Scientist: How does a nanobody grip a site where charged side chains of both signs sit among aliphatic and aromatic ones, across helix and strand? That is the problem posed by the KH-like domain of the GTPase Der from Leptothrix cholodnii.

The target sequence is: RKLPTPQLTRLLLEAVEYQQPKRAGAVRPKLRYAHQGGQNPPIIVIHGNAVEHVTEVYKRYLEARFREHFKLVGTPMRIELRASH

The starting nanobody is: EVQLVESGGGVVQPGGSLRLSCAASGFTYGPIRMYWYRQAAGIERELIARILSERFTKYVDSVKGRFTISRDNSENTMYLQMNSLRAEDTGLYYCAAELIDEDEPYLIEYWGQGTLVTVSS

A model of the two together, with the target as the first chain:
């Protein structure tokens, strides 16, 4: 299934507005945009800064938001975080 | 080509109101986030309001309660309703937008040319 980049990015930014990722010392991860990186299962690639500090709990939070919006309950899905410039 | 065109600026007395508009065009998908900035003479451009969607807006403290940002996604137009205007609100007001393309998934920031707001007696 194709997941449009603008929709994914909007959902990501809304999810961050509801609940920001935790700080790691003086640094807070900044998640900038999202796109689809694969199908079967869907892979959502999120680009940002300091992404190595995003917790697994926060990743599961993001997965739940995406799964609910796209009606993917019961569908495997993965989130990959990538550092962006 | 992506264009942002501001309008609605003018001269107004203290305590007055203005509504600024920003029309965005030239894209397949509408802007992800939109912003209003302002710049007074000799001062660095400052962010004053931002909108992701109708439910997710933010303002700098100096305009909270007086300014309202809103957005009509069906026409890709953003507005700034400015009430209780003061002399220190005088400046050039810019619209900015973040867009993303399906083919090149980078956030690209676009800027308008600005609309002048003058608050004086």
């Amino acid at each position: 299934r194709k997941l449009p980049t603008p929709q994914l990015t909007r959902l990501l930014l809304e999810a961050v507005e509801y609940q920001q990722p935790k700080r790691a010392g003086a640094v807070r991860p900044k998640l900038r945009y999202a796109h689809q990186g694969g199908q079967n299962p869907p892979i959502i690639v999120i680009h940002g800064n300091a992404v190595e500090h995003v917790t697994e709990v926060y990743k599961r939070y993001l997965e739940a938001r995406f799964r609910e919006h796209f009606k993917l309950v019961g569908t495997p899905m993965r989130i990959e975080l990538r550092a962006s410039h | 080509e992506v264009q942002l065109v501001e309008s609605g600026g003018g001269v107004v007395q203290p305590g007055g109101s203005l509504r600024l508009s920003c029309a965005a065009s030239g894209f397949t998908y509408g802007p992800i986030r939109m912003y209003w900035y302002r710049q007074a003479a000799g001062i660095e451009r400052e962010l004053i309001a931002r909108i992701l969607s109708e439910r997710f807006t933010k303002y700098v403290d100096s305009v909270k309660g007086r300014f309202t940002i809103s957005r009509d996604n069906s026409e890709n137009t953003m507005y700034l309703q400015m009430n209780s205007l003061r002399a220190e609100d005088t400046g050039l007001y810019y619209c900015a937008a973040e867009l993303i393309d399906e083919d090149e998934p980078y956030l690209i920031e676009y800027w308008g040319q600005g609309t002048l707001v003058t608050v004086s007696s």

Colleague: None of these binders has been made or assayed, so structures and outcomes alike are predictions. Numbering runs sequentially along each chain, without an antibody scheme.

Scientist: What does I to Q at position 32, in CDR1, do?

Colleague: It gives a better predicted binder, which becomes the reference. Isoleucine rests against the target's P6 and T9. Glutamine keeps T9, reaches L13, and hydrogen-bonds to R10 and the backbone of P6. Its amide probably suits this partly polar stretch of helix. Elsewhere, binder R33 gains a salt bridge with target E17.

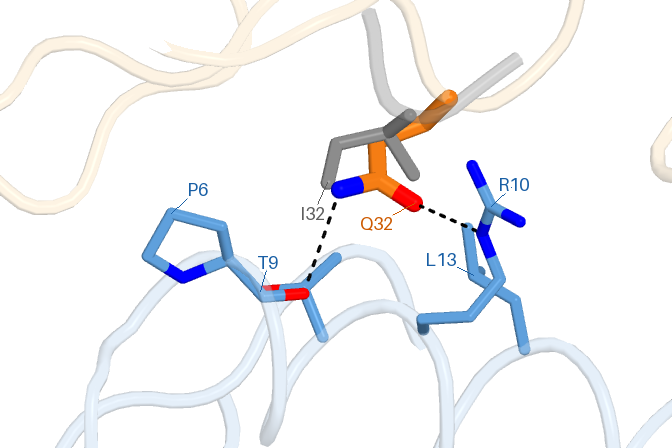
I to Q at position 32, with the old side chain gray, the new one orange, and target P6, T9, R10 and L13 blue. Throughout, dashed lines are the polar contacts of just the one model drawn; the text counts only contacts that most of the models share.

Scientist: What about R to F at position 55 in CDR2, together with I to F at position 100 in CDR3?

Colleague: That variant is less likely to bind, by the model. Position 55 loses its hydrogen bond and packing with target Y18 and finds no steady replacement. F100 trades target P6 for Y33, while binder P105 stops packing against target Y33 and H35. Neither change can be blamed alone, and neither is kept.

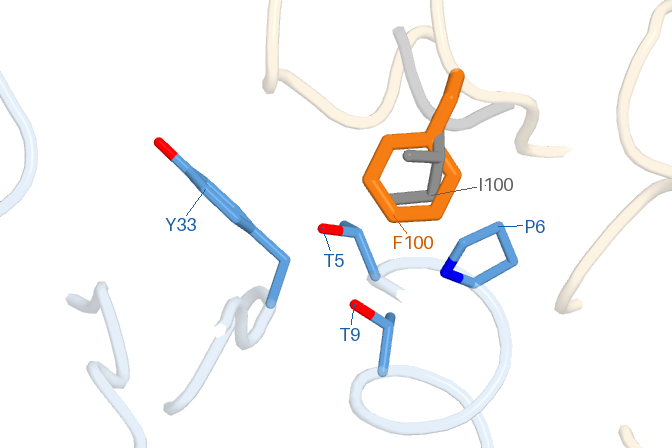
I to F at position 100, with target T5, P6, T9 and Y33.

Scientist: And Y to R at position 29, in CDR1?

Colleague: A far poorer predicted binder. The tyrosine lies against target P6, and with arginine the nanobody has no reliable placement. Aromatic rings often stack well on proline, so losing that fit may contribute.

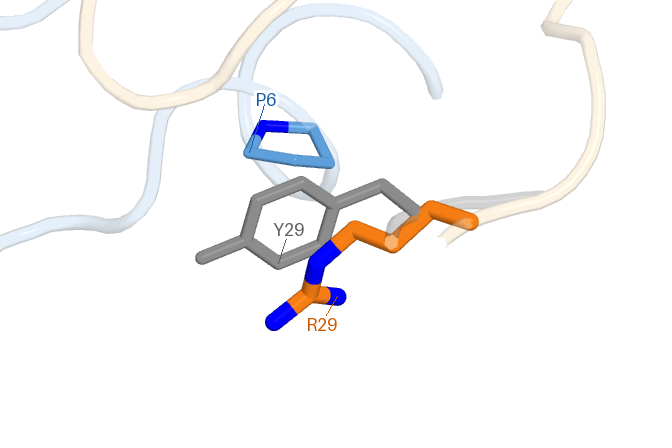
Y to R at position 29, beside target P6.

Scientist: How does R to I at position 33, also in CDR1, fare?

Colleague: By the model, it is much less likely to bind. Isoleucine cannot replace arginine's salt bridge to target E17. The new arrangement is uncertain, but the loss of a polar partner for E17 is a plausible cause.

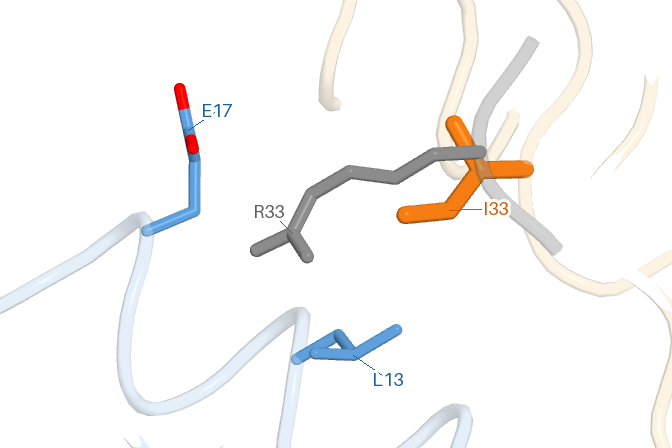
R to I at position 33, with target L13 and E17.

Scientist: Take F to Q at position 56, in CDR2.

Colleague: Predicted binding is far poorer. Phenylalanine covers target E14, E17 and Y18, whereas the glutamine variant cannot be placed with confidence. The ring presumably supplies a broad surface for the tyrosine and the glutamates' carbon stems.

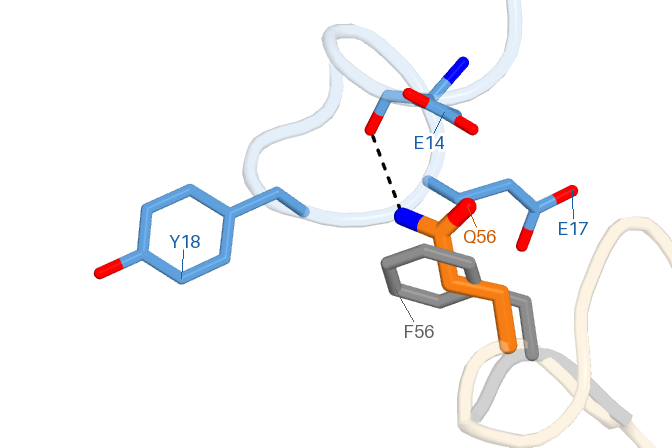
F to Q at position 56, with target E14, E17 and Y18.

Scientist: What happens with Y to F at position 29?

Colleague: The model rates it much less likely to bind. The ring that meets target P6 remains, yet no dependable pose emerges. Only the hydroxyl is gone, and the reference's contacts don't explain why that matters.

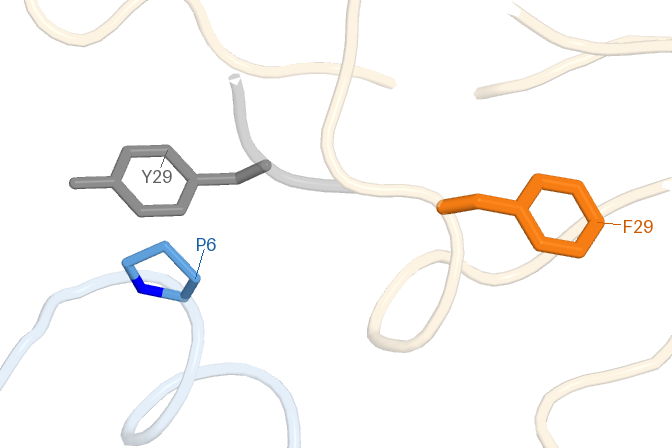
Y to F at position 29, overlaid on the reference pose near target P6.

Scientist: And Y to V at position 29?

Colleague: Again a far poorer predicted binder, with unsettled geometry. Valine may be too short to cover target P6, but size cannot be the whole story, given phenylalanine's result. The reference keeps Y29.

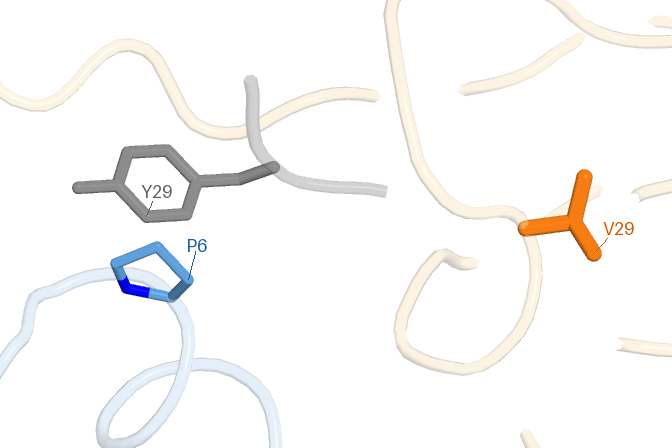
Y to V at position 29, overlaid on the reference pose near target P6.

Scientist: What comes of F to K at position 56?

Colleague: Binding becomes much less likely, by the model, and the new contacts are unclear. Lysine might seem a match for target E14 and E17, but like glutamine it removes the ring lying across them and Y18. Aromatic packing seems to count for more than charge here.

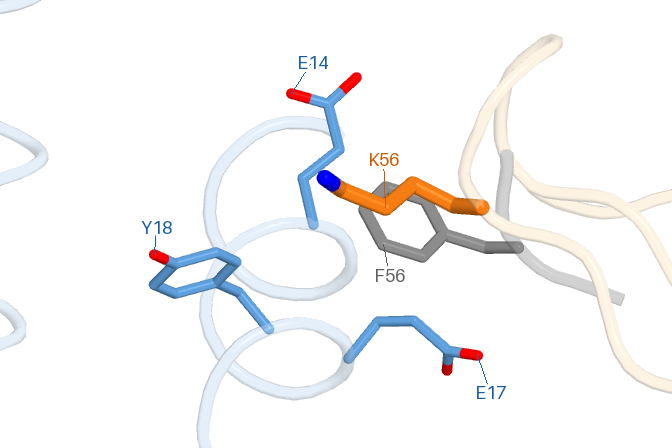
F to K at position 56, with target E14, E17 and Y18.

Scientist: How about L to G at position 52, in CDR2?

Colleague: It is a much poorer predicted binder, with no trustworthy pose. Leucine nestles against target R10, L13 and E14. Glycine probably leaves a gap there and may also loosen the loop.

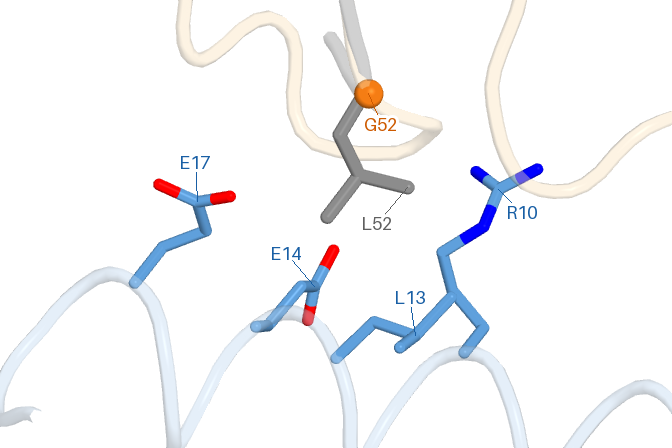
L to G at position 52, overlaid on the reference pose with target R10, L13, E14 and E17.

Scientist: Consider Q to D at position 32.

Colleague: This one is far less likely to bind, by the model, and its placement is doubtful. Aspartate could attract target R10, but it is shorter than glutamine and cannot donate a hydrogen bond to the P6 backbone. It may also be costly to bury beside target L13.

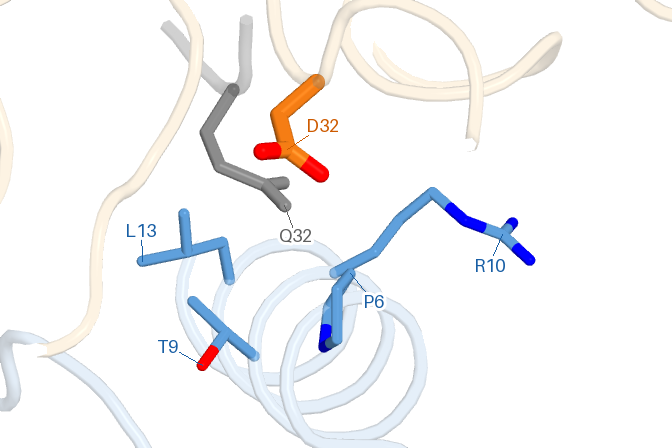
Q to D at position 32, with target P6, T9, R10 and L13.

Scientist: What if Q to F at position 32 accompanies F to K at position 56?

Colleague: The pair makes a far poorer predicted binder, without a credible pose. It removes both the amide that bonds to target P6 and R10 and the ring over E14, E17 and Y18. K56 is already very damaging alone, so F32 cannot be judged separately.

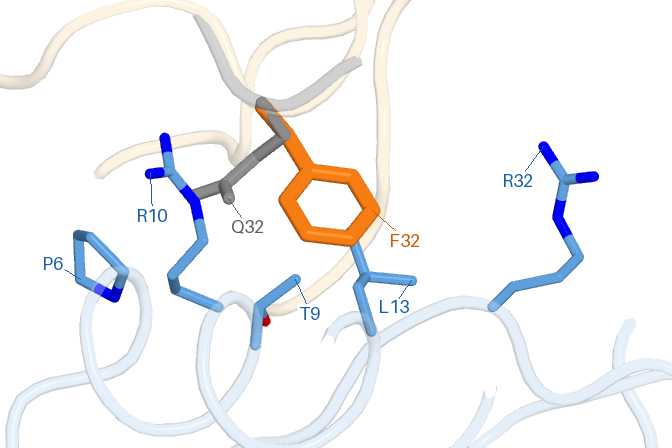
Q to F at position 32, overlaid on the reference pose with target P6, T9, R10, L13 and R32.

Scientist: And R to S at position 55?

Colleague: Less likely to bind, by the model, though the drop is smaller. Arginine leans on target Y18 and hydrogen-bonds to it. Serine is probably too short for that, although its contacts are uncertain. The reference still differs from the start only by Q32.

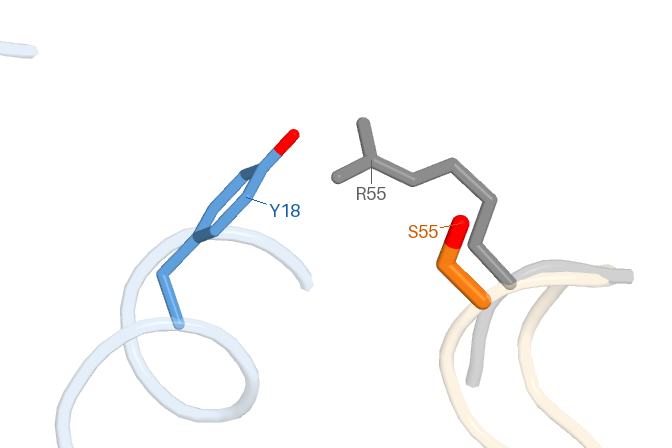
R to S at position 55, overlaid on the reference pose near target Y18.

Scientist: In CDR3, what about P to Y at position 105 with Y to N at position 106?

Colleague: That is a far better predicted binder, and both changes enter the reference. Proline contacts target Y33 and H35, with a backbone hydrogen bond to Y33. Tyrosine gives up that bond but packs against both residues and extends to H47. At position 106, a glancing contact with target Y33 becomes a hydrogen bond to target R32. A larger ring plausibly suits these aromatic strand residues, but the gain belongs to the pair.

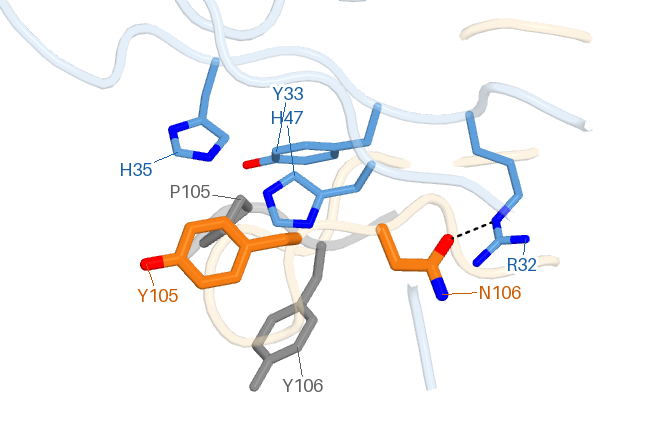
P to Y at position 105 and Y to N at position 106, with target R32, Y33, H35 and H47.

Scientist: How does R to Y at position 33 compare?

Colleague: The model finds it more likely to bind, so it becomes the reference. The salt bridge to target E17 gives way to a hydrogen bond, and the ring packs against L13 and E17. Tyrosine apparently combines packing with the polar link that isoleucine lacks. Meanwhile, target R32 exchanges its bond to binder N106 for a salt bridge with binder E98.

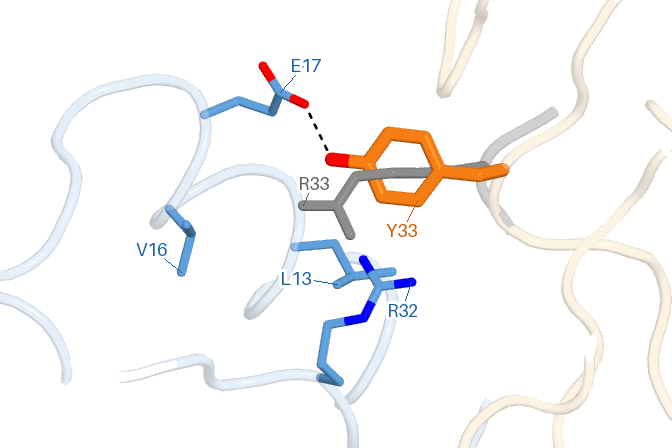
R to Y at position 33, with target L13, V16, E17 and R32.

Scientist: What does D to W at position 101, in CDR3, do?

Colleague: It yields a much poorer predicted binder. Aspartate only grazes target Y33, and tryptophan only grazes T5, so direct contacts explain little. Binder Y105 loses target H47 and binder L107 loses target L13, despite new hydrogen bonds from the loop. D101 may help to shape CDR3.

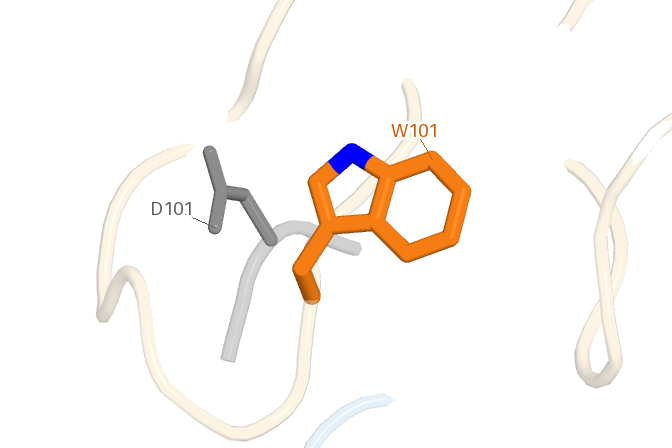
D to W at position 101, with the reference overlaid on the variant's pose.

Scientist: And Y to T at position 105?

Colleague: By the model, binding is less likely. Threonine makes a backbone hydrogen bond to target Y33 but forfeits the ring's packing across Y33, H35 and H47. New bonds from binder E104 and N106 do not appear to compensate, which suggests that the tyrosine itself matters.

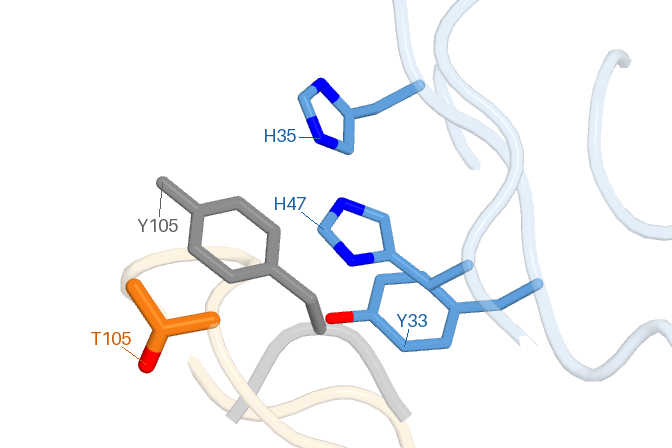
Y to T at position 105, with target Y33, H35 and H47.

Scientist: Which design ranks highest overall?

Colleague: The one carrying Q32, Y33, Y105 and N106. It is a far better predicted binder than the start, with a confidently modelled interface.

Its sequence is: EVQLVESGGGVVQPGGSLRLSCAASGFTYGPQYMYWYRQAAGIERELIARILSERFTKYVDSVKGRFTISRDNSENTMYLQMNSLRAEDTGLYYCAAELIDEDEYNLIEYWGQGTLVTVSS

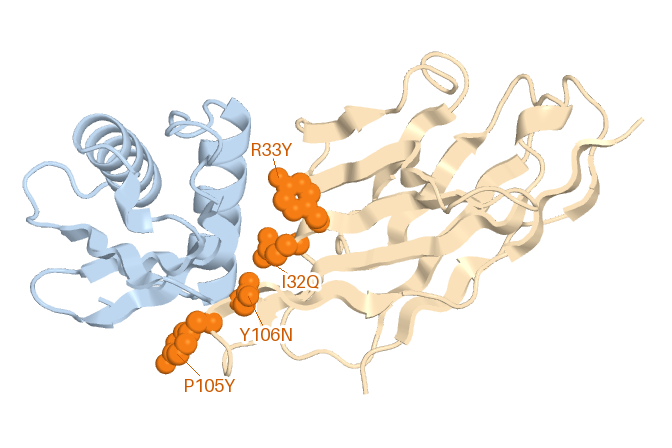
The final complex, with the target pale blue, the binder pale orange, and side chains that differ from the start as orange spheres.

Scientist: So what does this target want from a binder?

Colleague: Along the target's helix, the predictions favor packing combined with hydrogen bonds: binder Q32 against P6 and R10, binder Y33 against L13 and E17, and binder R55 reaching Y18. They also favor tyrosine specifically at binder position 29, leucine's bulk at 52 and an aromatic ring at 56. In CDR3, they favor tyrosine at 105, spread over target Y33, H35 and H47.

They disfavor shrinking these side chains, putting tryptophan at 101, and replacing a well-fitted neutral residue with a charged one merely because the opposite charge lies nearby.